Substitutions in a minibinder against a mycobacterial carboxymuconolactone decarboxylase family protein

The target was a carboxymuconolactone decarboxylase family protein from Mycobacterium, with the sequence: MSRVAPLAPRRGAKKMPQASCLRKLGESLYVAALLPGRTRTTAILRICALVCCAYEWGGQAAFWGPIAGVSDDECDALVTGGPDEPRWSPAERTLIEAVDELERTGSWSEATWIALGRFLSDEQRIELLTAVGWYRTICTLCNALALPVEGWMRPWPGPAC

The starting minibinder was: MDEDLLEELEELKEELLEIFDEYMDGDIDEDEKSERMKAFFKEYHEVRRKVSEDNPELVRLMRQIEHPIRNMAIVIVIYRIDNDDDD

Co-folded model of the target and the binder:
């Protein structure tokens, strides 16, 4: 049961101070978007997959996948498989492993920092940390409030969460 | 050319805002919103591929369209929490 299920969209919805602050925080994280779109979207899709957030994953796959050059099959593979599959380049394997490590441990080892540094600047690695952390927060909201997947979103390819 | 793309992006921005406004006002339901969003995404993706990153006005309009989409989950969560329910 959705924890917001008895609520319906309200006509002439009011502006709430908390809504404004959360939107501004989310927007501020994109002021200096240095990551290539494919890198960013792959990482976001992976963290959504790891925490079983069909809502945010489905929206990211449907809207951002095409823009970022992440195919439907690649979106699905980020849910159903892992970094070791032959479809991923060495950089993409490192990226996916880094997202997995963040969720598993809450941090990056020195080896991970260095490995990402082979293709990401210091600023890009900080952006990656920030993007994954922000979307982890988004996933927590979606999951904890049981937001229903919308019809335009890509269907979840894995077992039901 | 670029002028035509500016017009297309302005129209797409207006359509996106209408979809959100009508949904939040209760004038369309989730099924209607989803069908209009699918049509919007298809058209936007086609136009987006034509946009040069060298044109700052095109980039500005792209950002104006993409920013609310990036925050969609937050907007929906907050709108539903903020809903005036007259229990």
């Amino acid at each position: 049961m959705s924890r917001v299920a008895p609520l319906a969209p309200r006509r002439g919805a009011k502006k709430m101070p908390q809504a404004s602050c959360l939107r501004k925080l989310g927007e501020s994280l994109y002021v200096a978007a240095l990551l290539p779109g494919r890198t960013r979207t792959t990482a976001i899709l992976r963290i959504c997959a790891l925490v079983c957030c069909a809502y945010e994953w489905g929206g990211q796959a449907a809207f951002w996948g095409p823009i970022a050059g992440v195919s439907d099959d690649e979106c699905d593979a980020l849910v159903t498989g892992g970094p070791d599959e032959p479809r991923w380049s060495p950089a993409e394997r490192t990226l996916i492993e880094a997202v997995d490590e963040l969720e598993r441990t809450g941090s990056w080892s020195e080896a991970t920092w260095i490995a990402l540094g082979r293709f990401l600047s210091d600023e890009q690695r900080i952006e990656l940390l920030t993007a994954v952390g922000w979307y982890r927060t988004i996933c927590t909201l979606c999951n904890a409030l049981a937001l229903p997947v919308e019809g335009w979103m890509r269907p979840w390819p894995g077992p039901a969460c | 050319m670029d002028e035509d793309l500016l017009e297309e992006l302005e129209e797409l921005k207006e359509e996106l805002l209408e979809i959100f406004d009508e949904y939040m006002d209760g004038d369309i339901d989730e099924d209607e919103k989803s069908e209009r969003m699918k049509a919007f995404f298809k058209e936007y993706h086609e136009v987006r591929r034509k946009v040069s990153e060298d044109n700052p006005e095109l980039v500005r309009l792209m950002r104006q369209i993409e920013h609310p989409i990036r925050n969609m989950a937050i907007v929906i969560v907050i709108y539903r929490i903020d809903n005036d329910d007259d229990d």

All structures and binding effects here are model predictions, and experiments might show otherwise.

1. The first mutant carried Val75Asp in the binder's third helix, where valine had rested against target Arg23. Computed binding went up sharply. Asp75 formed a salt bridge with that arginine, probably satisfying a charge that valine could not. This mutant became the baseline.

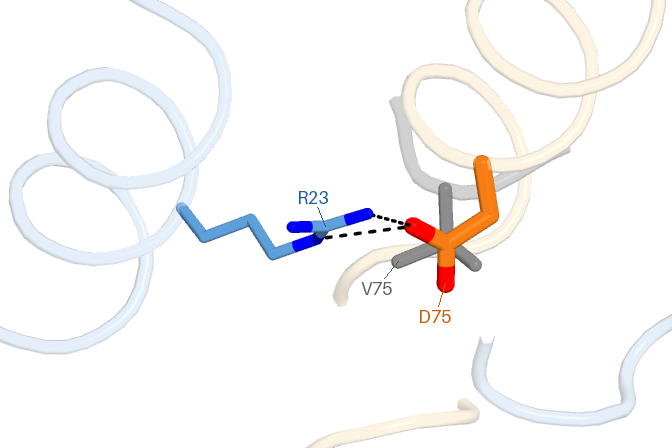
Val75Asp beside target Arg23, with the old side chain in gray, the new one in orange and target residues in blue. In every panel, a dashed line is a polar contact in that particular model; only those that persist from model to model count as bonds in the text.

2. Val77Ile enlarged a third-helix residue that touched target Leu145. The mutant scored level with the baseline and was not kept. Isoleucine also reached target Leu141 and Leu147, but neighboring binder Ile76 lost contacts, perhaps cancelling any benefit.

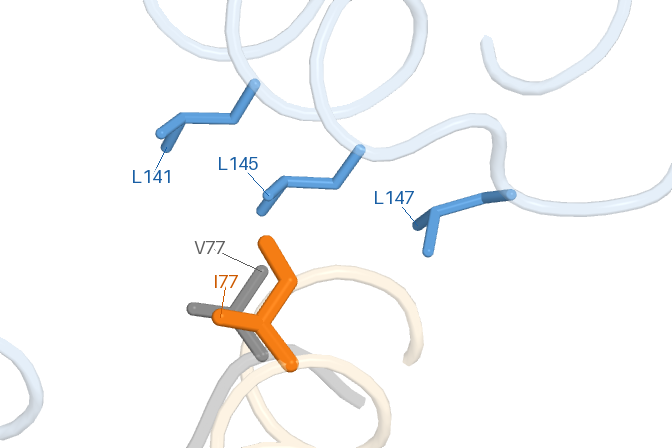
Val77Ile with target Leu141, Leu145 and Leu147.

3. Asn71Leu replaced a polar third-helix residue lying against target Arg23. The substitution was predicted to diminish binding and was dropped. Leucine still touched Arg23 and added target Trp134, so its own contacts did not readily explain the loss.

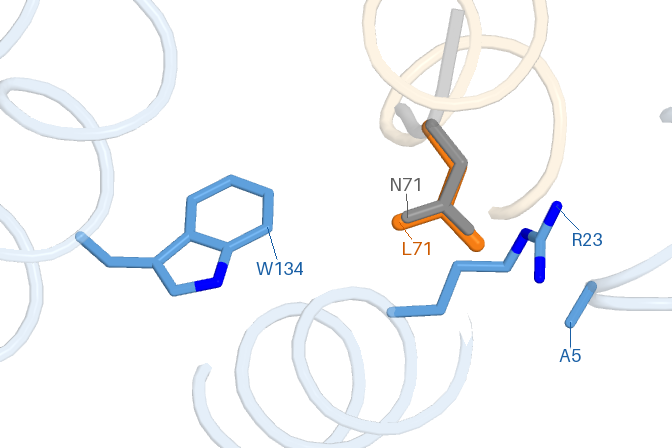
Asn71Leu with target Ala5, Arg23 and Trp134.

4. Met72Tyr and Ile76Ala were made together in the third helix. The methionine had touched target Leu7 and Trp152, and the isoleucine target Ala5, Tyr55 and Leu147. The result was a predicted gain, and both substitutions entered the baseline. Tyr72 kept the old contacts, added target Tyr55, Glu150 and Met153, and hydrogen-bonded to Glu150 and Trp152. Ala76 only grazed the target, and the binder shifted position. A large polar ring beside a smaller neighbor may have fitted better, although neither substitution was tested alone.

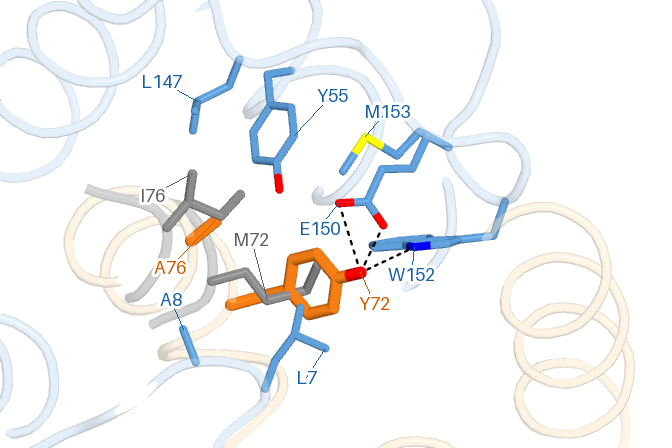
Met72Tyr and Ile76Ala with target Leu7, Tyr55, Leu147, Glu150, Trp152 and Met153.

5. Arg48Lys changed a second-helix residue resting on target Ile67, while Ile65Phe changed a third-helix residue with no lasting target contact. Computed binding went down, and the pair was discarded. Lys48 still met Ile67, and Phe65 made no stable contact. Binder Glu66 lost touch with target Phe63, and binder Tyr72 with target Tyr55, which suggested an indirect disturbance attributable to neither substitution in particular.

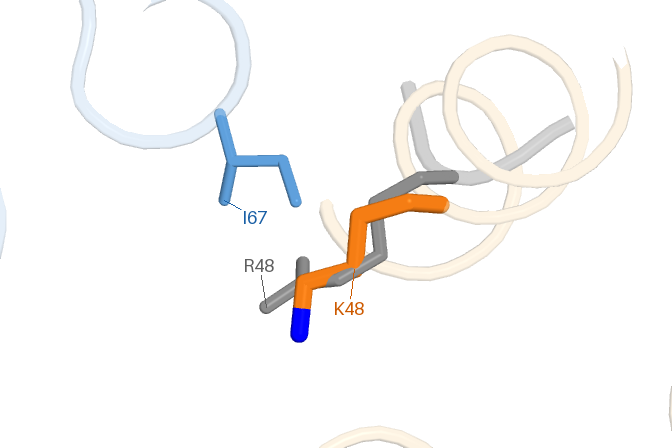
Arg48Lys beside target Ile67.

6. Arg48Tyr altered the same neighbor of target Ile67, and Ile78Thr replaced a third-helix residue touching target Ala19. Predicted binding was essentially unchanged, so the baseline stood. Tyr48 retained Ile67, while Thr78 met target Ala13 and Met16 instead of Ala19, apparently an even exchange.

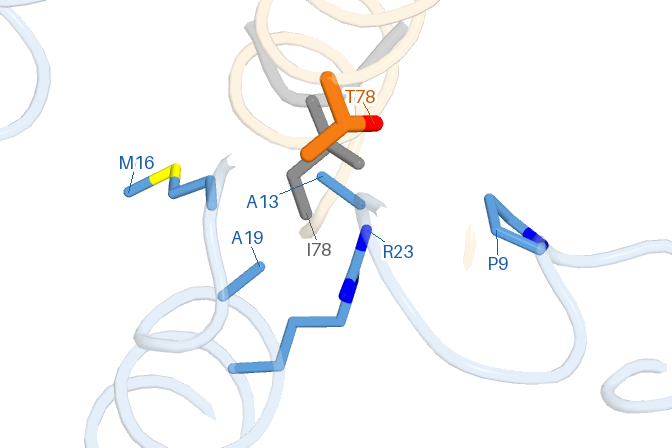
Ile78Thr with target Ala13, Met16 and Ala19.

7. This mutant combined Lys38Val and Tyr44Trp in the second helix with Arg70Thr in the third. The original residues had touched, respectively, target Trp152, Phe63, and both Tyr30 and Trp64. It scored about even with the baseline and was set aside. Val38 and Trp44 kept the same partners, while Thr70 held Tyr30 and traded Trp64 for target Gly26. These positions seemed to allow some variation in size and charge.

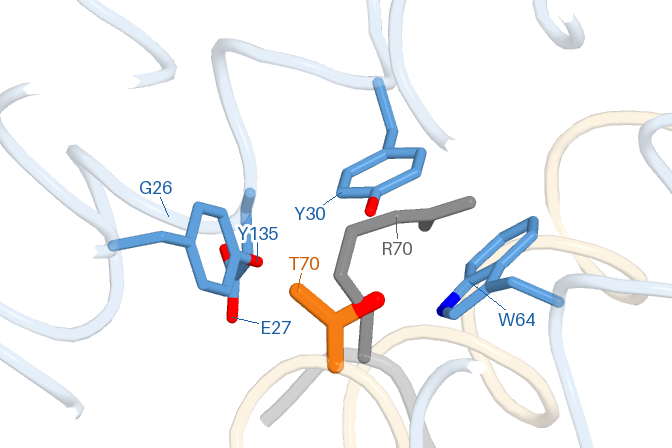
Arg70Thr with target Gly26, Tyr30 and Trp64.

8. Met37Ile, in the second helix, accompanied Tyr72Ser and Asp75Leu. Met37 had lain against target Trp152, Tyr72 had hydrogen-bonded to target Glu150 and Trp152, and Asp75 had paired with target Arg23. A large predicted loss followed, and the mutant was rejected. Ile37 kept its partner, but Ser72 only brushed the target, Leu75 had no persistent contact, and the binder moved. Losing the ring and the salt bridge together was the likely cause, though their shares could not be separated.

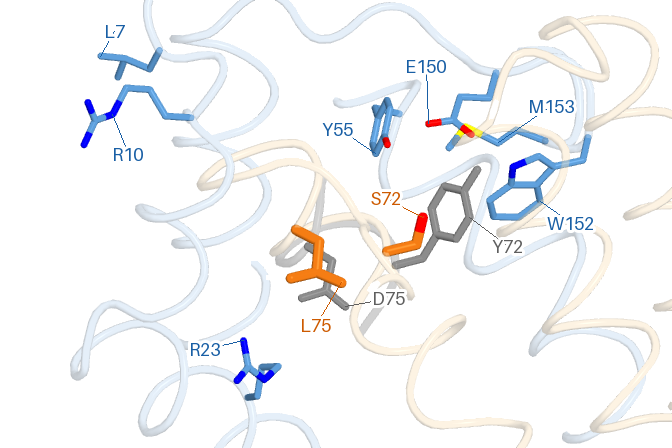
Tyr72Ser and Asp75Leu with target Arg23, Tyr55, Glu150, Trp152 and Met153.

9. Arg48Tyr, next to target Ile67, was now paired with Glu46Ser at a second-helix position without regular target contact. Computed binding held steady, and neither was adopted. Tyr48 again touched Ile67, and Ser46 remained unengaged. Position 48 therefore appeared not to require a positive charge.

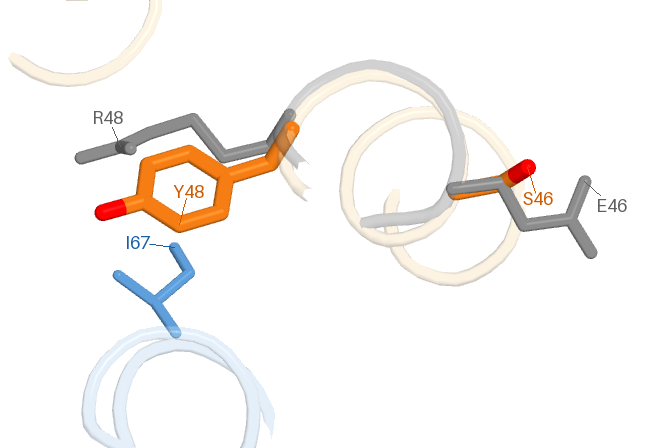
Arg48Tyr and Glu46Ser, with target Ile67.

10. Val77Ile was tried on the current baseline, where the valine touched target Leu141 and Leu145. There was no appreciable predicted gain or loss, and valine stayed. Isoleucine added target Ile138 and Cys142, but valine had probably served this hydrophobic patch well enough.

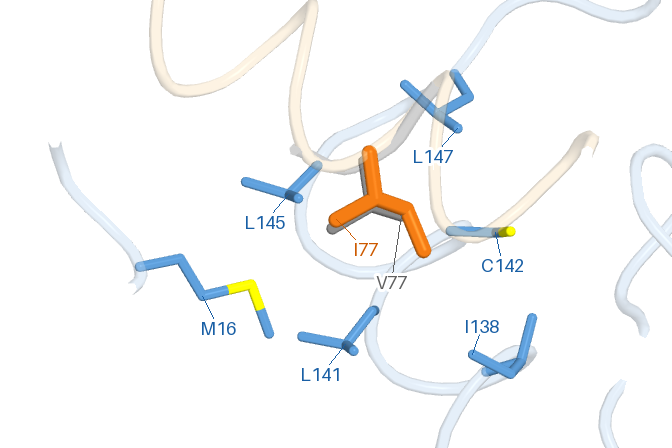
Val77Ile with target Ile138, Leu141, Cys142 and Leu145.

11. Met37Phe changed a binder residue lying on target Trp152, and Ile65Leu one with no consistent target contact. The mutant scored much like the baseline, which was retained. Phe37 met the same tryptophan and Leu65 gained no partner, suggesting that a ring at position 37 offered little over methionine.

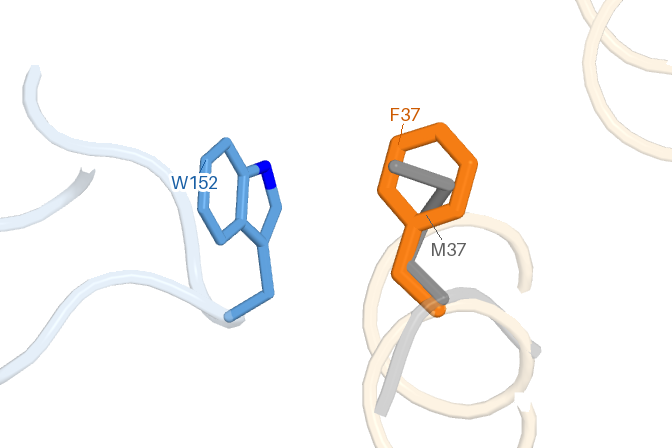
Met37Phe beside target Trp152.

12. Met24Asp, in the first helix, was combined with Ile69Met and Asp82Glu in the third. Met24 had touched target Leu7 and Ile69 target Phe63, while Asp82 had met target Ala13 and hydrogen-bonded to the backbone of target Lys15. The mutant scored above the baseline and replaced it, with all three substitutions carried forward. Asp24 now touched target Pro9, and Met69 spanned target Phe63 and Trp152. Glu82 lay along target Lys14, Lys15 and Met16, hydrogen-bonding to the Met16 backbone. The longer reach of methionine and glutamate may have helped, but no single substitution could be credited.

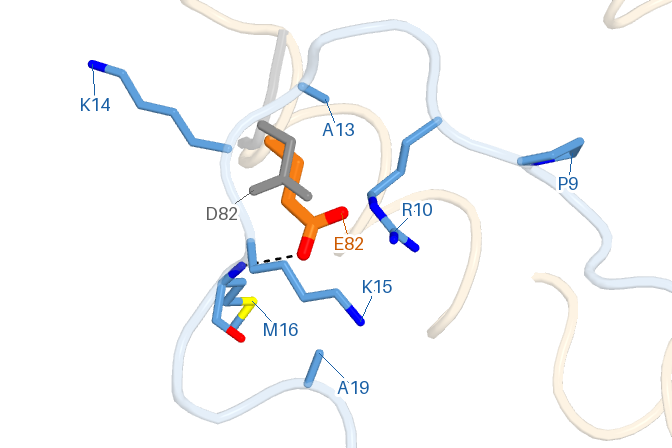
Asp82Glu with target Ala13, Lys14, Lys15 and Met16.

13. Glu30Phe, Ser34Glu and Lys38Glu all fell in the second helix. Glu30 had grazed target Glu150, Ser34 had hydrogen-bonded to the backbone of target Gly151, and Lys38 had rested on target Trp152. Computed binding went down steeply, and the baseline was kept. Phe30 touched target Arg3, and Glu34 preserved the hydrogen bond but sat close to the like charge of Glu150. Glu38 made only glancing contact. Binder Lys33 also lost its salt bridge to Glu150, and binder Met37 its contact with Trp152. Charge repulsion plausibly helped loosen the helix from this target loop.

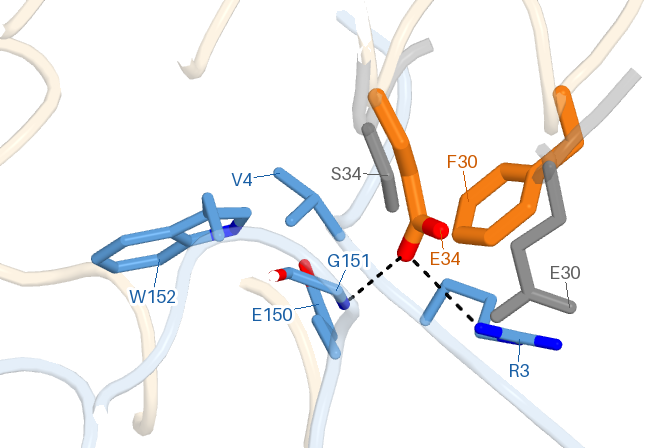
Ser34Glu and Glu30Phe with target Arg3, Glu150, Gly151 and Trp152.

14. Asn71Leu was revisited on a baseline in which the asparagine hydrogen-bonded to target Glu27. The predicted effect was negligible, and asparagine remained. Leucine lay against target Arg23, Gly26 and Glu27, perhaps making up in packing for the missing bond. In neither background had it offered an advantage.

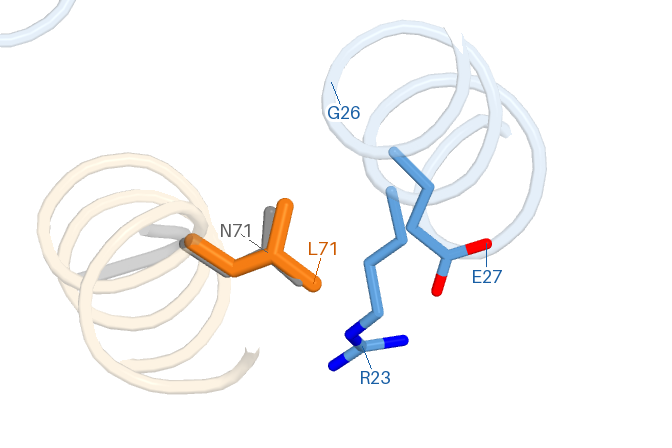
Asn71Leu with target Arg23, Gly26 and Glu27.

15. Ser34Glu and Lys38Glu were tested without Glu30Phe, again replacing the binder residues that met target Gly151 and Trp152. The pair was predicted to diminish binding and was not retained. Both glutamates touched their targets, but the hydrogen bond to Gly151 disappeared. Added negative charge near target Glu150 was a possible cause common to this mutant and mutant 13. The milder loss here suggested that Glu30Phe had added to the earlier one.

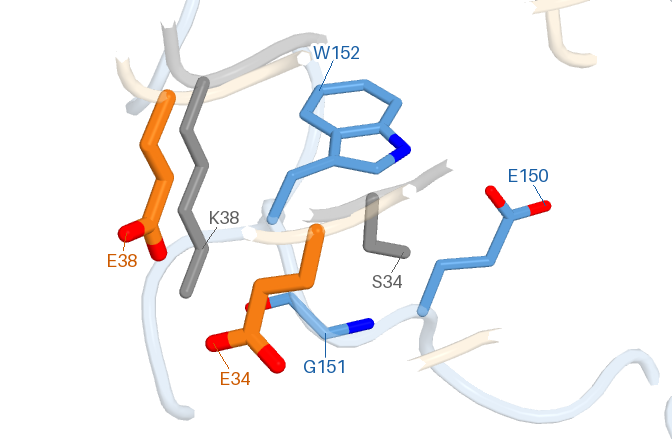
Ser34Glu and Lys38Glu with target Glu150, Gly151 and Trp152.

Mutant 12 was the best overall and scored far above the starting design. It carried Met24Asp, Ile69Met, Met72Tyr, Val75Asp, Ile76Ala and Asp82Glu, giving the sequence: MDEDLLEELEELKEELLEIFDEYDDGDIDEDEKSERMKAFFKEYHEVRRKVSEDNPELVRLMRQIEHPMRNYAIDAVIYRIENDDDD

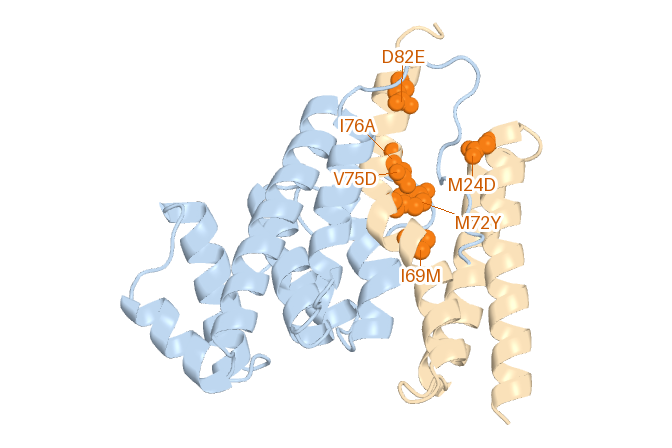
The final complex, with the target in pale blue, the binder in pale orange and side chains that differ from the start as orange spheres.

The predictions most clearly favored an acidic residue at binder position 75, paired with target Arg23. They also favored binder Tyr72, hydrogen-bonded to target Glu150 and Trp152, together with a small Ala76. Binder Asp24, Met69 and Glu82 were favored as a group.

Much of the remaining modelled interface was nonpolar packing. Binder Met37, Phe41, Tyr44 and His45 covered the target surface formed by Phe63, Ile67 and Trp152. Binder Ile74 met target Leu22, Trp134 and Ile138, while binder Val77 met target Leu141 and Leu145. Extra bulk at position 37, 44 or 77 brought no predicted gain in the mutants tried.

Near target Glu150 and Gly151, the predictions favored keeping binder Lys33 and a small, hydrogen-bonding Ser34. They argued against placing glutamates at both 34 and 38, combining Lys48 with Phe65, or giving up the ring at 72 together with the charge at 75.